The starting design was a nanobody modelled against a DUF4440 domain-containing protein from Bacillales. No binding was measured, and every structure and outcome described here came from computational prediction.

Target sequence: MTFHFNEAVNDVEDKQLEEHILLLEKQVMEYDYQKLSSLLAEDFREFGNSGTKYTKQDQLDSVINKNSPKHNNRFSVTEFKVNMLSPDVVLATYKTLRERDLKQSLRSSIWQNNGERWQMTFHQGTPTS

Starting nanobody: QVQLQESGGGLVQAGGSLRLSCATSTHLLPYYDVAWFRQAPGKEREFVAVLTGFSGKTDYANSVKNRFTISRDNAKNTVYLQMNSLKPEDTAVYYCAASTYGASLKNEDYADNWGQGTQVTVSS

Predicted structure:
């Protein structure tokens, strides 16, 4: 008898993990230095909407410098889904709507559990309109 | 935000035992690190014990090791601190604290949520 990976995780645990990862994604969107420092892996990379690459340090520097009006952007998250790629790695996919100007983006993140906590190792945004 | 409420404090004789409870408002307790801290009058708040949600790993301050036990009941969304062989030096307000973002909760700066505290008084 062979279990597929997705079938080995029961629906209750899948929904709880999805709810947890969503909570973590929202905490990353707060752009708080301490939360970013904890939630982003040291090898974190992001491919931004404009094609610019960002590292963990780039994200931390942006919060320190306060050059971005990060608190001016409020996002609605819809279509949030988590797919387990392994017991310790998940793909999160979702849509954001920036409420200021109604711009939409498709987003993906890779989260990895290192035995102590989940950290984001990768994020990509893709503008749709 | 997660709400935390401590209970079970009180007055106890030296050598006695007490169990503190930290009731949480979350059904996601297995994803939280939960820690106990304490603050005696005129002293800095200090770490007591932590339970790591993902691994269930526990750790303790040296001053309470082998006397205190942290545990949880996921069905009741509650974390406990069993305190045995209590000493007058254990007199303090005890706080539970929680973090979802996984930084080492032995450092109170990483706590995302705090309870209001419960007084424990150990008489000699």
């Amino acid at each position: 008898m062979t279990f597929h990976f997705n079938e080995a995780v029961n629906d209750v645990e899948d929904k709880q993990l999805e709810e947890h990862i969503l909570l973590l994604e929202k905490q990353v969107m707060e752009y708080d230095y301490q939360k970013l420092s904890s939630l982003l892996a040291e090898d974190f990379r992001e491919f931004g909407n404009s094609g610019t690459k960002y590292t963990k340090q780039d994200q931390l520097d942006s919060v320190i410098n306060k050059n971005s009006p990060k608190h001016n952007n409020r996002f609605s998250v819809t279509e949030f889904k988590v797919n387990m790629l392994s017991p310790d790695v998940v793909l999160a996919t979702y849509k954001t709507l920036r409420e200021r100007d109604l711009k939409q983006s498709l987003r993906s993140s890779i989260w990895q559990n290192n035995g102590e906590r989940w950290q984001m190792t990768f994020h990509q945004g893709t503008p749709t309109s | 935000q997660v709400q935390l409420q401590e209970s079970g404090g009180g007055l106890v004789q030296a050598g006695g035992s007490l169990r503190l409870s930290c009731a949480t408002s979350t059904h996601l307790l297995p994803y939280y690190d939960v820690a106990w801290f304490r603050q005696a009058p005129g002293k800095e708040r200090e770490f007591v014990a932590v339970l790591t949600g993902f691994s269930g790993k526990t750790d303790y301050a040296n001053s309470v090791k082998n006397r205190f036990t942290i545990s949880r009941d996921n069905a009741k969304n509650t974390v406990y601190l069993q305190m045995n062989s209590l000493k007058p030096e254990d007199t303090a307000v005890y706080y539970c604290a929680a973090s979802t973002y996984g930084a080492s909760l032995k450092n109170e700066d990483y706590a995302d949520n705090w309870g209001q505290g419960t007084q424990v008084t150990v008489s000699s």

Residues are numbered sequentially along each chain, not by an antibody scheme.

The nanobody sat across a helical face of the target and a neighbouring loop. In CDR1, His27 hydrogen-bonded to the target's Glu19, Leu28 rested against Gln16 and Glu19, and Tyr31 lay over Gln16, Leu17 and His20.

In CDR3, Thr100 met the target's Leu23 and Gln27, while Tyr101 lay against Lys35, Ser38 and Leu39. Backbone hydrogen bonds tied the binder's Tyr101 and Ala103 to Ser38, Gly102 to Arg117, and Asp109 to Gln34. The binder's Tyr110 also touched Gln34, and its Asp112 paired with Lys35. This design was the first to serve as the current lead.

## Round 1: Tyr101→Ile

In terms of predicted binding, Tyr101→Ile was a large step backward from the current lead. This CDR3 tyrosine had spread its ring against the target's Lys35, Ser38 and Leu39, but with isoleucine the nanobody could not be placed reliably. A short, branched side chain probably could not cover the same surface.

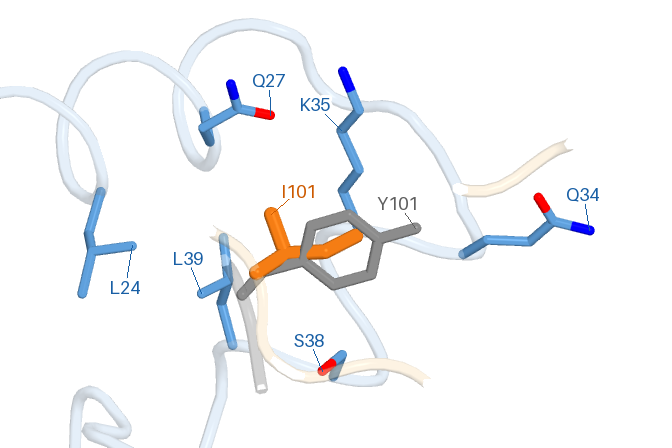
Tyr101→Ile near the target's Lys35, Ser38 and Leu39, with the old side chain in gray, the new one in orange and target residues in blue. Dashes in these pictures mark polar contacts in a single prediction; only those that persist from model to model count as bonds in the text.

## Round 2: Lys57→Arg

For Lys57→Arg, the prediction was essentially unchanged binding. The CDR2 lysine had only grazed the target's Glu116, whereas arginine formed a salt bridge with it. The binder's His27 also gained contacts with Gln16 and Glu19. These additions brought no clear benefit, perhaps because an exposed charge pair competes with water, and Lys57 stayed.

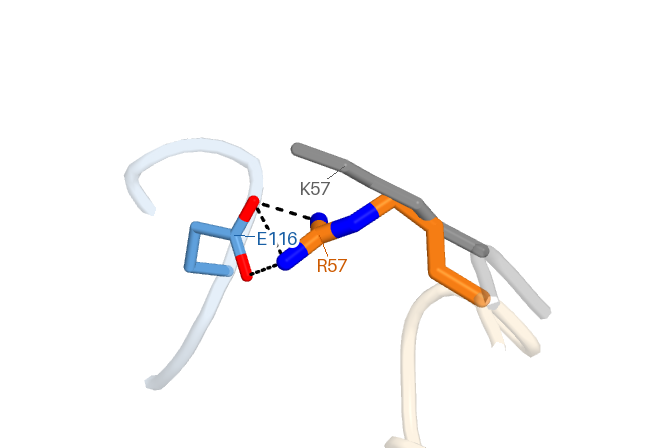
Lys57→Arg beside the target's Glu116.

## Round 3: Tyr101→Phe and Tyr110→Asp

With Tyr101→Phe and Tyr110→Asp together, affinity was estimated to be lower than that of the current lead. These CDR3 tyrosines had touched the target from Gln34 to Leu39, and the variant had no dependable placement. One edit removed a hydroxyl and the other exchanged a ring for a negative charge, but their effects could not be separated.

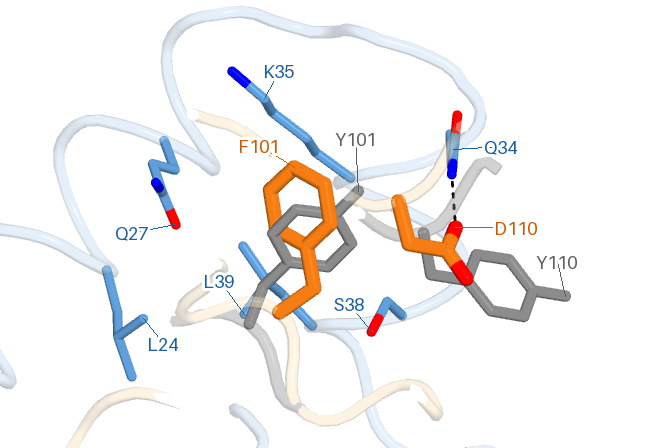
Tyr101→Phe and Tyr110→Asp near the target's Gln34, Lys35, Ser38 and Leu39.

## Round 4: Tyr101→Leu

Set against the current lead, Tyr101→Leu was computed to be far worse. The tyrosine's fit against the target's Lys35, Ser38 and Leu39 gave way to an uncertain binding arrangement. Leucine branches farther from the backbone than isoleucine, yet it fared similarly, suggesting that this site needed a broad ring more than simple hydrophobicity.

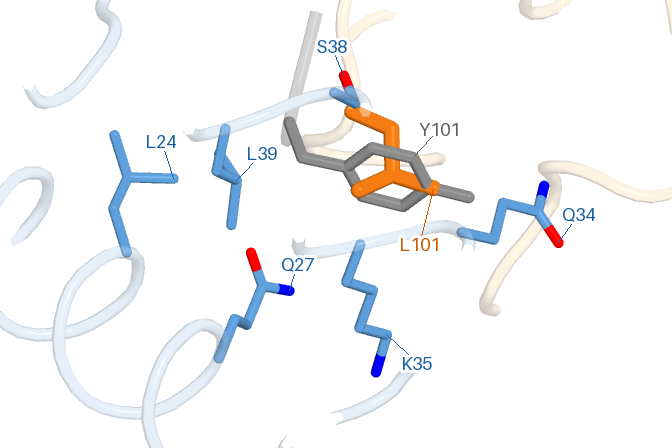
Tyr101→Leu beside the target's Lys35, Ser38 and Leu39.

## Round 5: Asp112→Phe

Under Asp112→Phe, interaction with the target was expected to be strongly disfavoured. The CDR3 aspartate had formed a salt bridge with the target's Lys35, which phenylalanine cannot do, and the model no longer settled on a position for the nanobody. Either the missing charge or the added bulk could have been responsible.

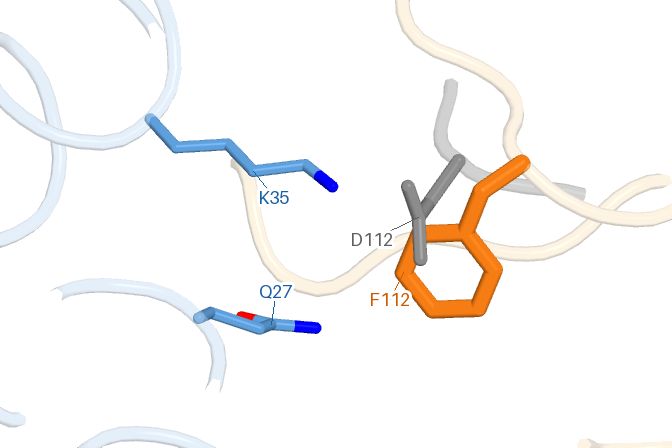
Asp112→Phe near the target's Gln27 and Lys35.

## Round 6: Gly102→Trp

Gly102→Trp amounted to a large loss in predicted binding. The glycine had brought the CDR3 backbone close enough to hydrogen-bond with the target's Arg117, while the tryptophan variant yielded no trustworthy complex. Putting the largest side chain where there had been none probably crowded this close approach.

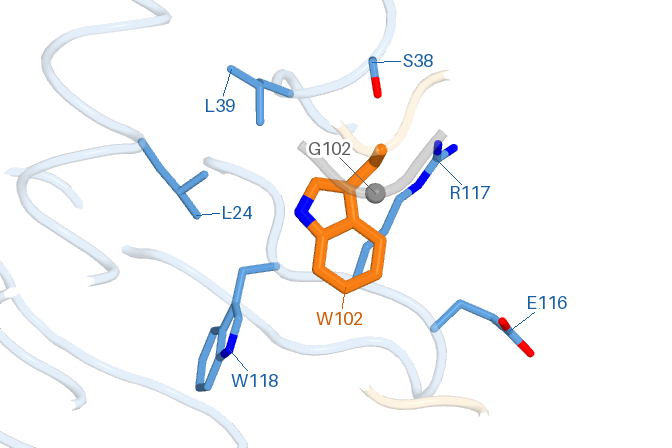
Gly102→Trp among the target's Leu24, Ser38, Leu39, Arg117 and Trp118.

## Round 7: Thr100→Val

The prediction for Thr100→Val was weakened binding relative to the current lead. In CDR3, threonine had touched the target's Leu23 and hydrogen-bonded to Gln27. Valine lay against Leu24 and Gln27 without that bond. Because valine has nearly the same shape but carries a methyl in place of the hydroxyl, the result suggested that the polar group mattered.

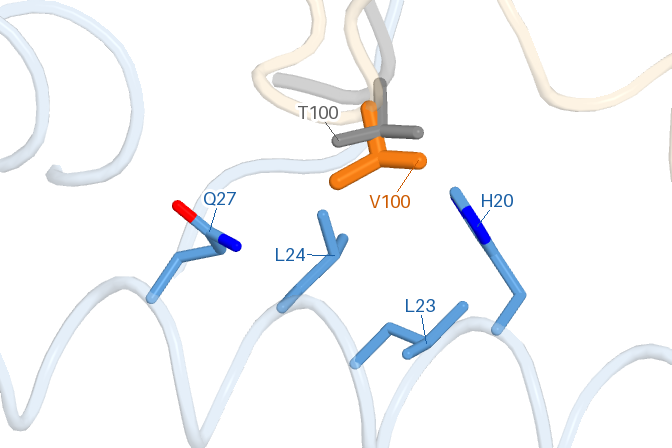
Thr100→Val beside the target's Leu23, Leu24 and Gln27.

## Round 8: Gly102→Tyr

The Gly102→Tyr variant's estimated affinity fell below that of the current lead. Where glycine had made its backbone hydrogen bond to the target's Arg117, tyrosine left the binding geometry unresolved. The penalty was smaller than with tryptophan, and both results fitted the idea of too little room for an aromatic ring.

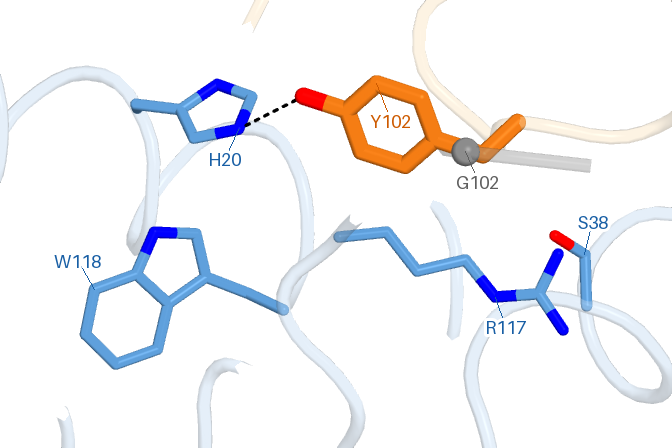
Gly102→Tyr near the target's His20, Ser38, Arg117 and Trp118.

## Round 9: Tyr31→Leu

Compared with the current lead, Tyr31→Leu came out far worse in the prediction. This CDR1 tyrosine had covered Gln16, Leu17 and His20 along a target helix, and with leucine no convincing docked structure emerged. A flat ring can span adjacent helical turns, and leucine probably offered too little surface to do so.

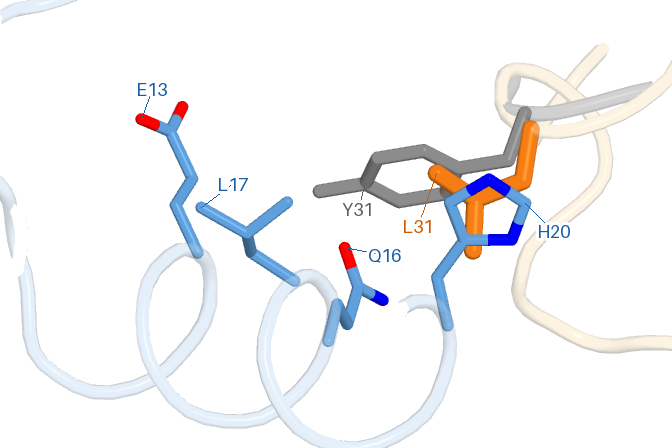
Tyr31→Leu, with the variant laid onto the earlier design's pose, beside the target's Gln16, Leu17 and His20.

## Round 10: Thr100→Leu

With Thr100→Leu, the interaction was predicted to be disfavoured. Threonine's contacts with the target's Leu23 and Gln27 were replaced by an unreliable placement of the whole nanobody. Nearby target leucines might seem to invite a hydrophobic partner, but leucine, like valine, lacked the hydroxyl that had engaged Gln27, and its extra size may have added strain.

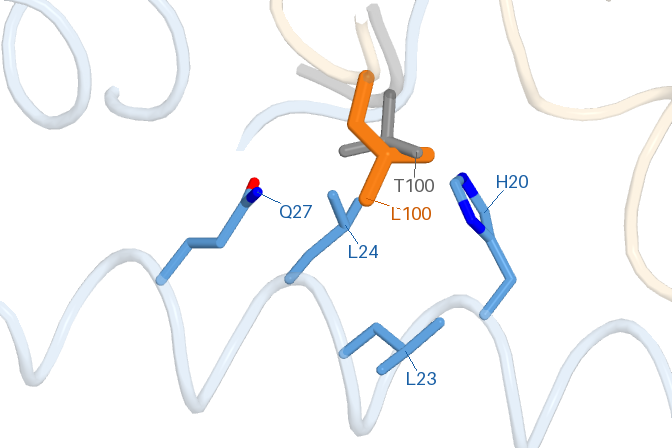
Thr100→Leu near the target's His20, Leu23, Leu24 and Gln27.

## Round 11: Tyr31→Ile

As modelled, Tyr31→Ile was a large setback for binding. The tyrosine's contacts with the target's Gln16, Leu17 and His20 again had no clear successor, since the complex was poorly defined. Both aliphatic replacements had now done badly, pointing to the ring, its reach or its hydroxyl as the useful feature. The starting design remained the current lead.

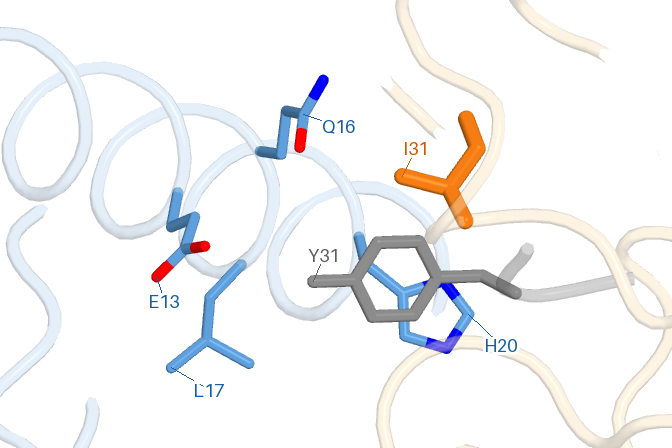
Tyr31→Ile beside the target's Glu13, Gln16, Leu17 and His20.

## Round 12: Phe54→Ile and Gly102→Ala

For Phe54→Ile combined with Gly102→Ala, the prediction was greatly improved binding. In CDR2, phenylalanine had only skimmed the target's Asn113, Glu116 and Trp118, whereas isoleucine settled against Glu116 and Arg117. In CDR3, alanine kept just a light contact with Arg117, without glycine's backbone hydrogen bond. Elsewhere, the binder's Thr100 gained contact with His20, and its Asp112 hydrogen-bonded to Gln27.

Isoleucine may have fitted better against the carbon portions of the charged loop residues, and alanine may have stiffened CDR3 while adding little bulk. Neither was tested alone, so the gain belonged to the pair, and both were carried into the current lead.

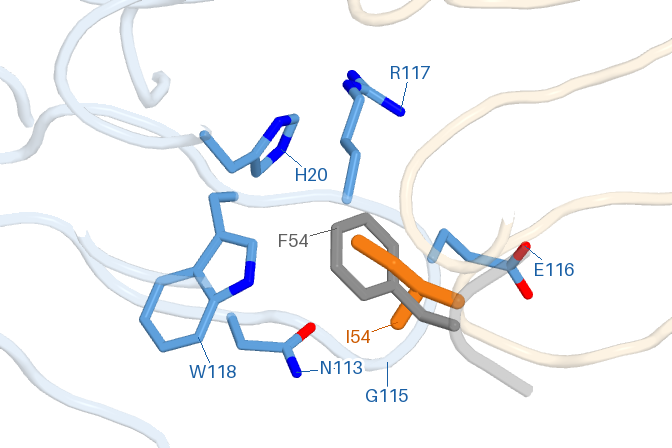
Phe54→Ile beside the target's Asn113, Glu116, Arg117 and Trp118.

## Round 13: Tyr101→Arg

Affinity with Tyr101→Arg was estimated to be far below that of the current lead. The binder's tyrosine now lay against Gln34, Lys35 and Leu39, with a hydrogen bond to Gln34 and a backbone bond to Ser38. Arginine left the model unsure where the nanobody belonged. It lacked the aromatic ring, as isoleucine and leucine had, and its charge may also have been unwelcome near the target's Lys35.

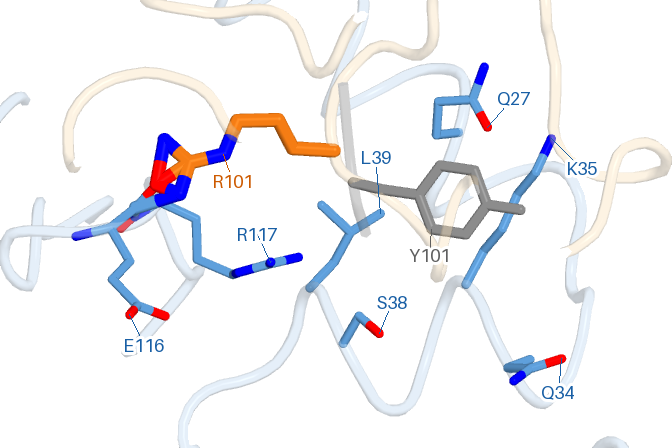
Tyr101→Arg near the target's Gln34, Lys35, Ser38 and Leu39.

## Round 14: Tyr101→Phe and Tyr110→Asn

Measured only against the current lead's prediction, Tyr101→Phe with Tyr110→Asn was computed to be worse. Phenylalanine preserved the ring contacts and the backbone bond to the target's Ser38, but lost the hydrogen bond to Gln34. Asparagine scarcely reached Gln34, and the binder's Asp109 lost its backbone bond to the same residue. A looser hold on Gln34 was a plausible cause, though neither edit could be blamed alone.

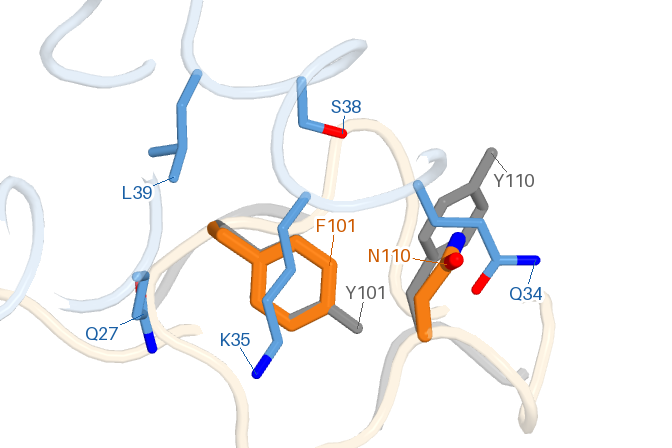
Tyr101→Phe and Tyr110→Asn around the target's Gln34, Lys35, Ser38 and Leu39.

## Round 15: Ala103→Asp

Under Ala103→Asp, interaction with the target was expected to be about the same. The CDR3 alanine had lightly brushed the target's Ser38 and Arg117. Aspartate formed a salt bridge with Arg117, but the binder's Tyr101 lost its hydrogen bond to Gln34. The gain and loss may have offset each other, and Ala103 was retained.

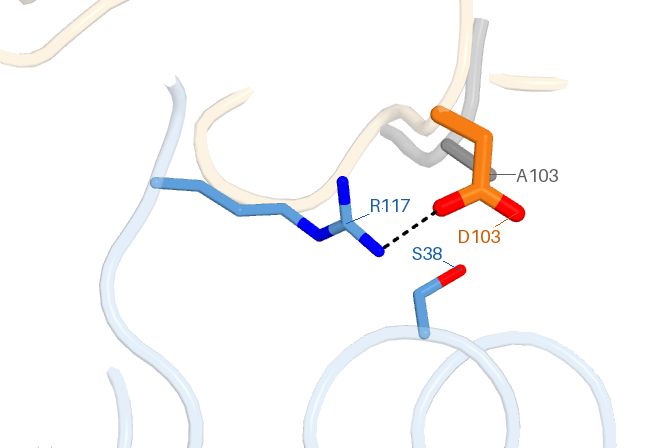
Ala103→Asp near the target's Ser38 and Arg117.

## Round 16: Thr52→Arg

In terms of predicted binding, Thr52→Arg was an improvement over the current lead. The short CDR2 threonine had hardly reached the target's Glu116, while arginine formed a salt bridge with it. This also placed a positive charge near the target's Arg117, but the attraction apparently outweighed the repulsion. Unlike the edit at position 57, this one added a charge where there had been none. Arg52 was carried forward.

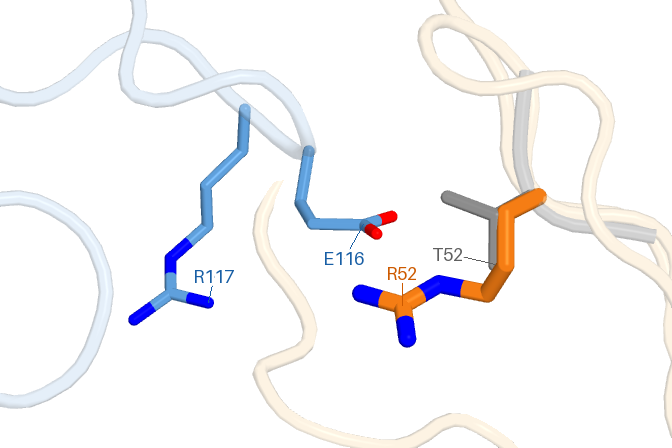
Thr52→Arg beside the target's Glu116 and Arg117.

## Round 17: Tyr110→Trp

The prediction for Tyr110→Trp was improved binding. Tyrosine had rested against the target's Gln34, yet tryptophan made no persistent contact with the target. Instead, the binder's Asp33 gained a salt bridge with Arg117, and its Thr100 and Ala102 gained backbone hydrogen bonds to that residue. Meanwhile, Arg52 lost its bridge to Glu116, Thr100 its contact with Leu23, and Asp112 its bond to Gln27.

The benefit therefore seemed indirect. The larger ring may have reshaped CDR3 in a way that favoured the hold on Arg117, although the contacts did not reveal how. Trp110 joined the current lead.

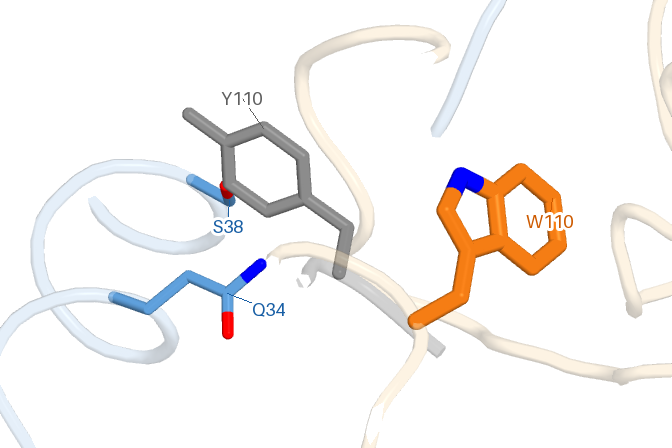
Tyr110→Trp near the target's Gln34 and Ser38.

## Round 18: Leu28→Thr

The Leu28→Thr variant's affinity was estimated to be lower than that of the current lead. Threonine touched the target's Gln16 and Glu19 just as the CDR1 leucine had, and the binder's Tyr32 gained contact with Leu23. These contacts did not explain the decline, though the smaller side chain may have buried less nonpolar surface. Leu28 stayed.

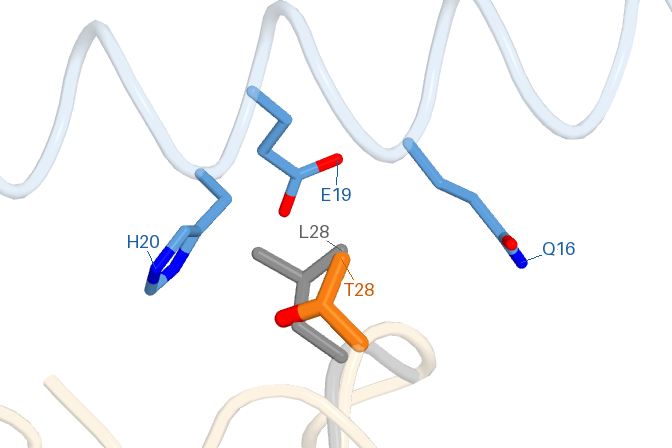
Leu28→Thr beside the target's Gln16, Glu19 and His20.

## The resulting design and its lessons

The best design overall came from round 17 and carried Thr52→Arg, Phe54→Ile, Gly102→Ala and Tyr110→Trp. It was predicted to bind far better than the starting nanobody, with a confidently modelled interface.

Final nanobody: QVQLQESGGGLVQAGGSLRLSCATSTHLLPYYDVAWFRQAPGKEREFVAVLRGISGKTDYANSVKNRFTISRDNAKNTVYLQMNSLKPEDTAVYYCAASTYAASLKNEDWADNWGQGTQVTVSS

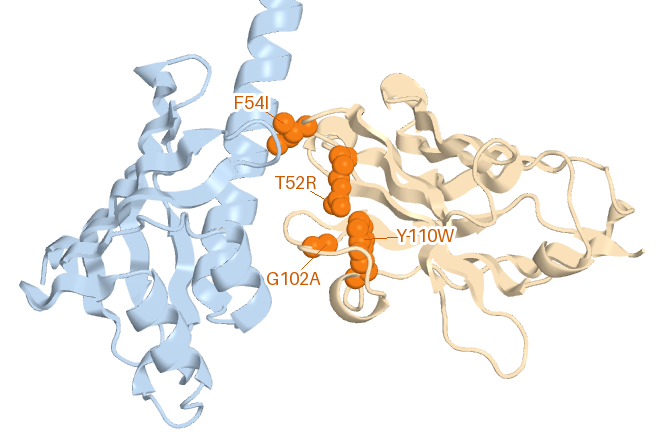
The whole final complex, with the target in pale blue, the binder in pale orange and the side chains that differ from the start as orange spheres.

On the target's helices, the predictions favoured tyrosine at binder position 31, over Gln16, Leu17 and His20, and at 101, against Gln34, Lys35 and Leu39. They also preferred a small hydroxyl-bearing residue at 100, facing Gln27, and leucine over threonine at 28.

At the target's Glu116 and Arg117, they favoured isoleucine at binder position 54 together with alanine at 102, and arginine at 52, although its salt bridge did not persist. In the final model, the binder's Ser55 and Lys57 engaged Glu116, while Asp33 and the CDR3 backbone held Arg117. Tryptophan was preferred at 110, apparently for an indirect effect.

The predictions argued against aliphatic residues at 31, 100 and 101, arginine at 101, aromatic rings at 102 and phenylalanine in place of Asp112. New salt bridges from 57 or 103 brought no clear computed gain, so an added contact was worth judging only by its effect on the whole interface.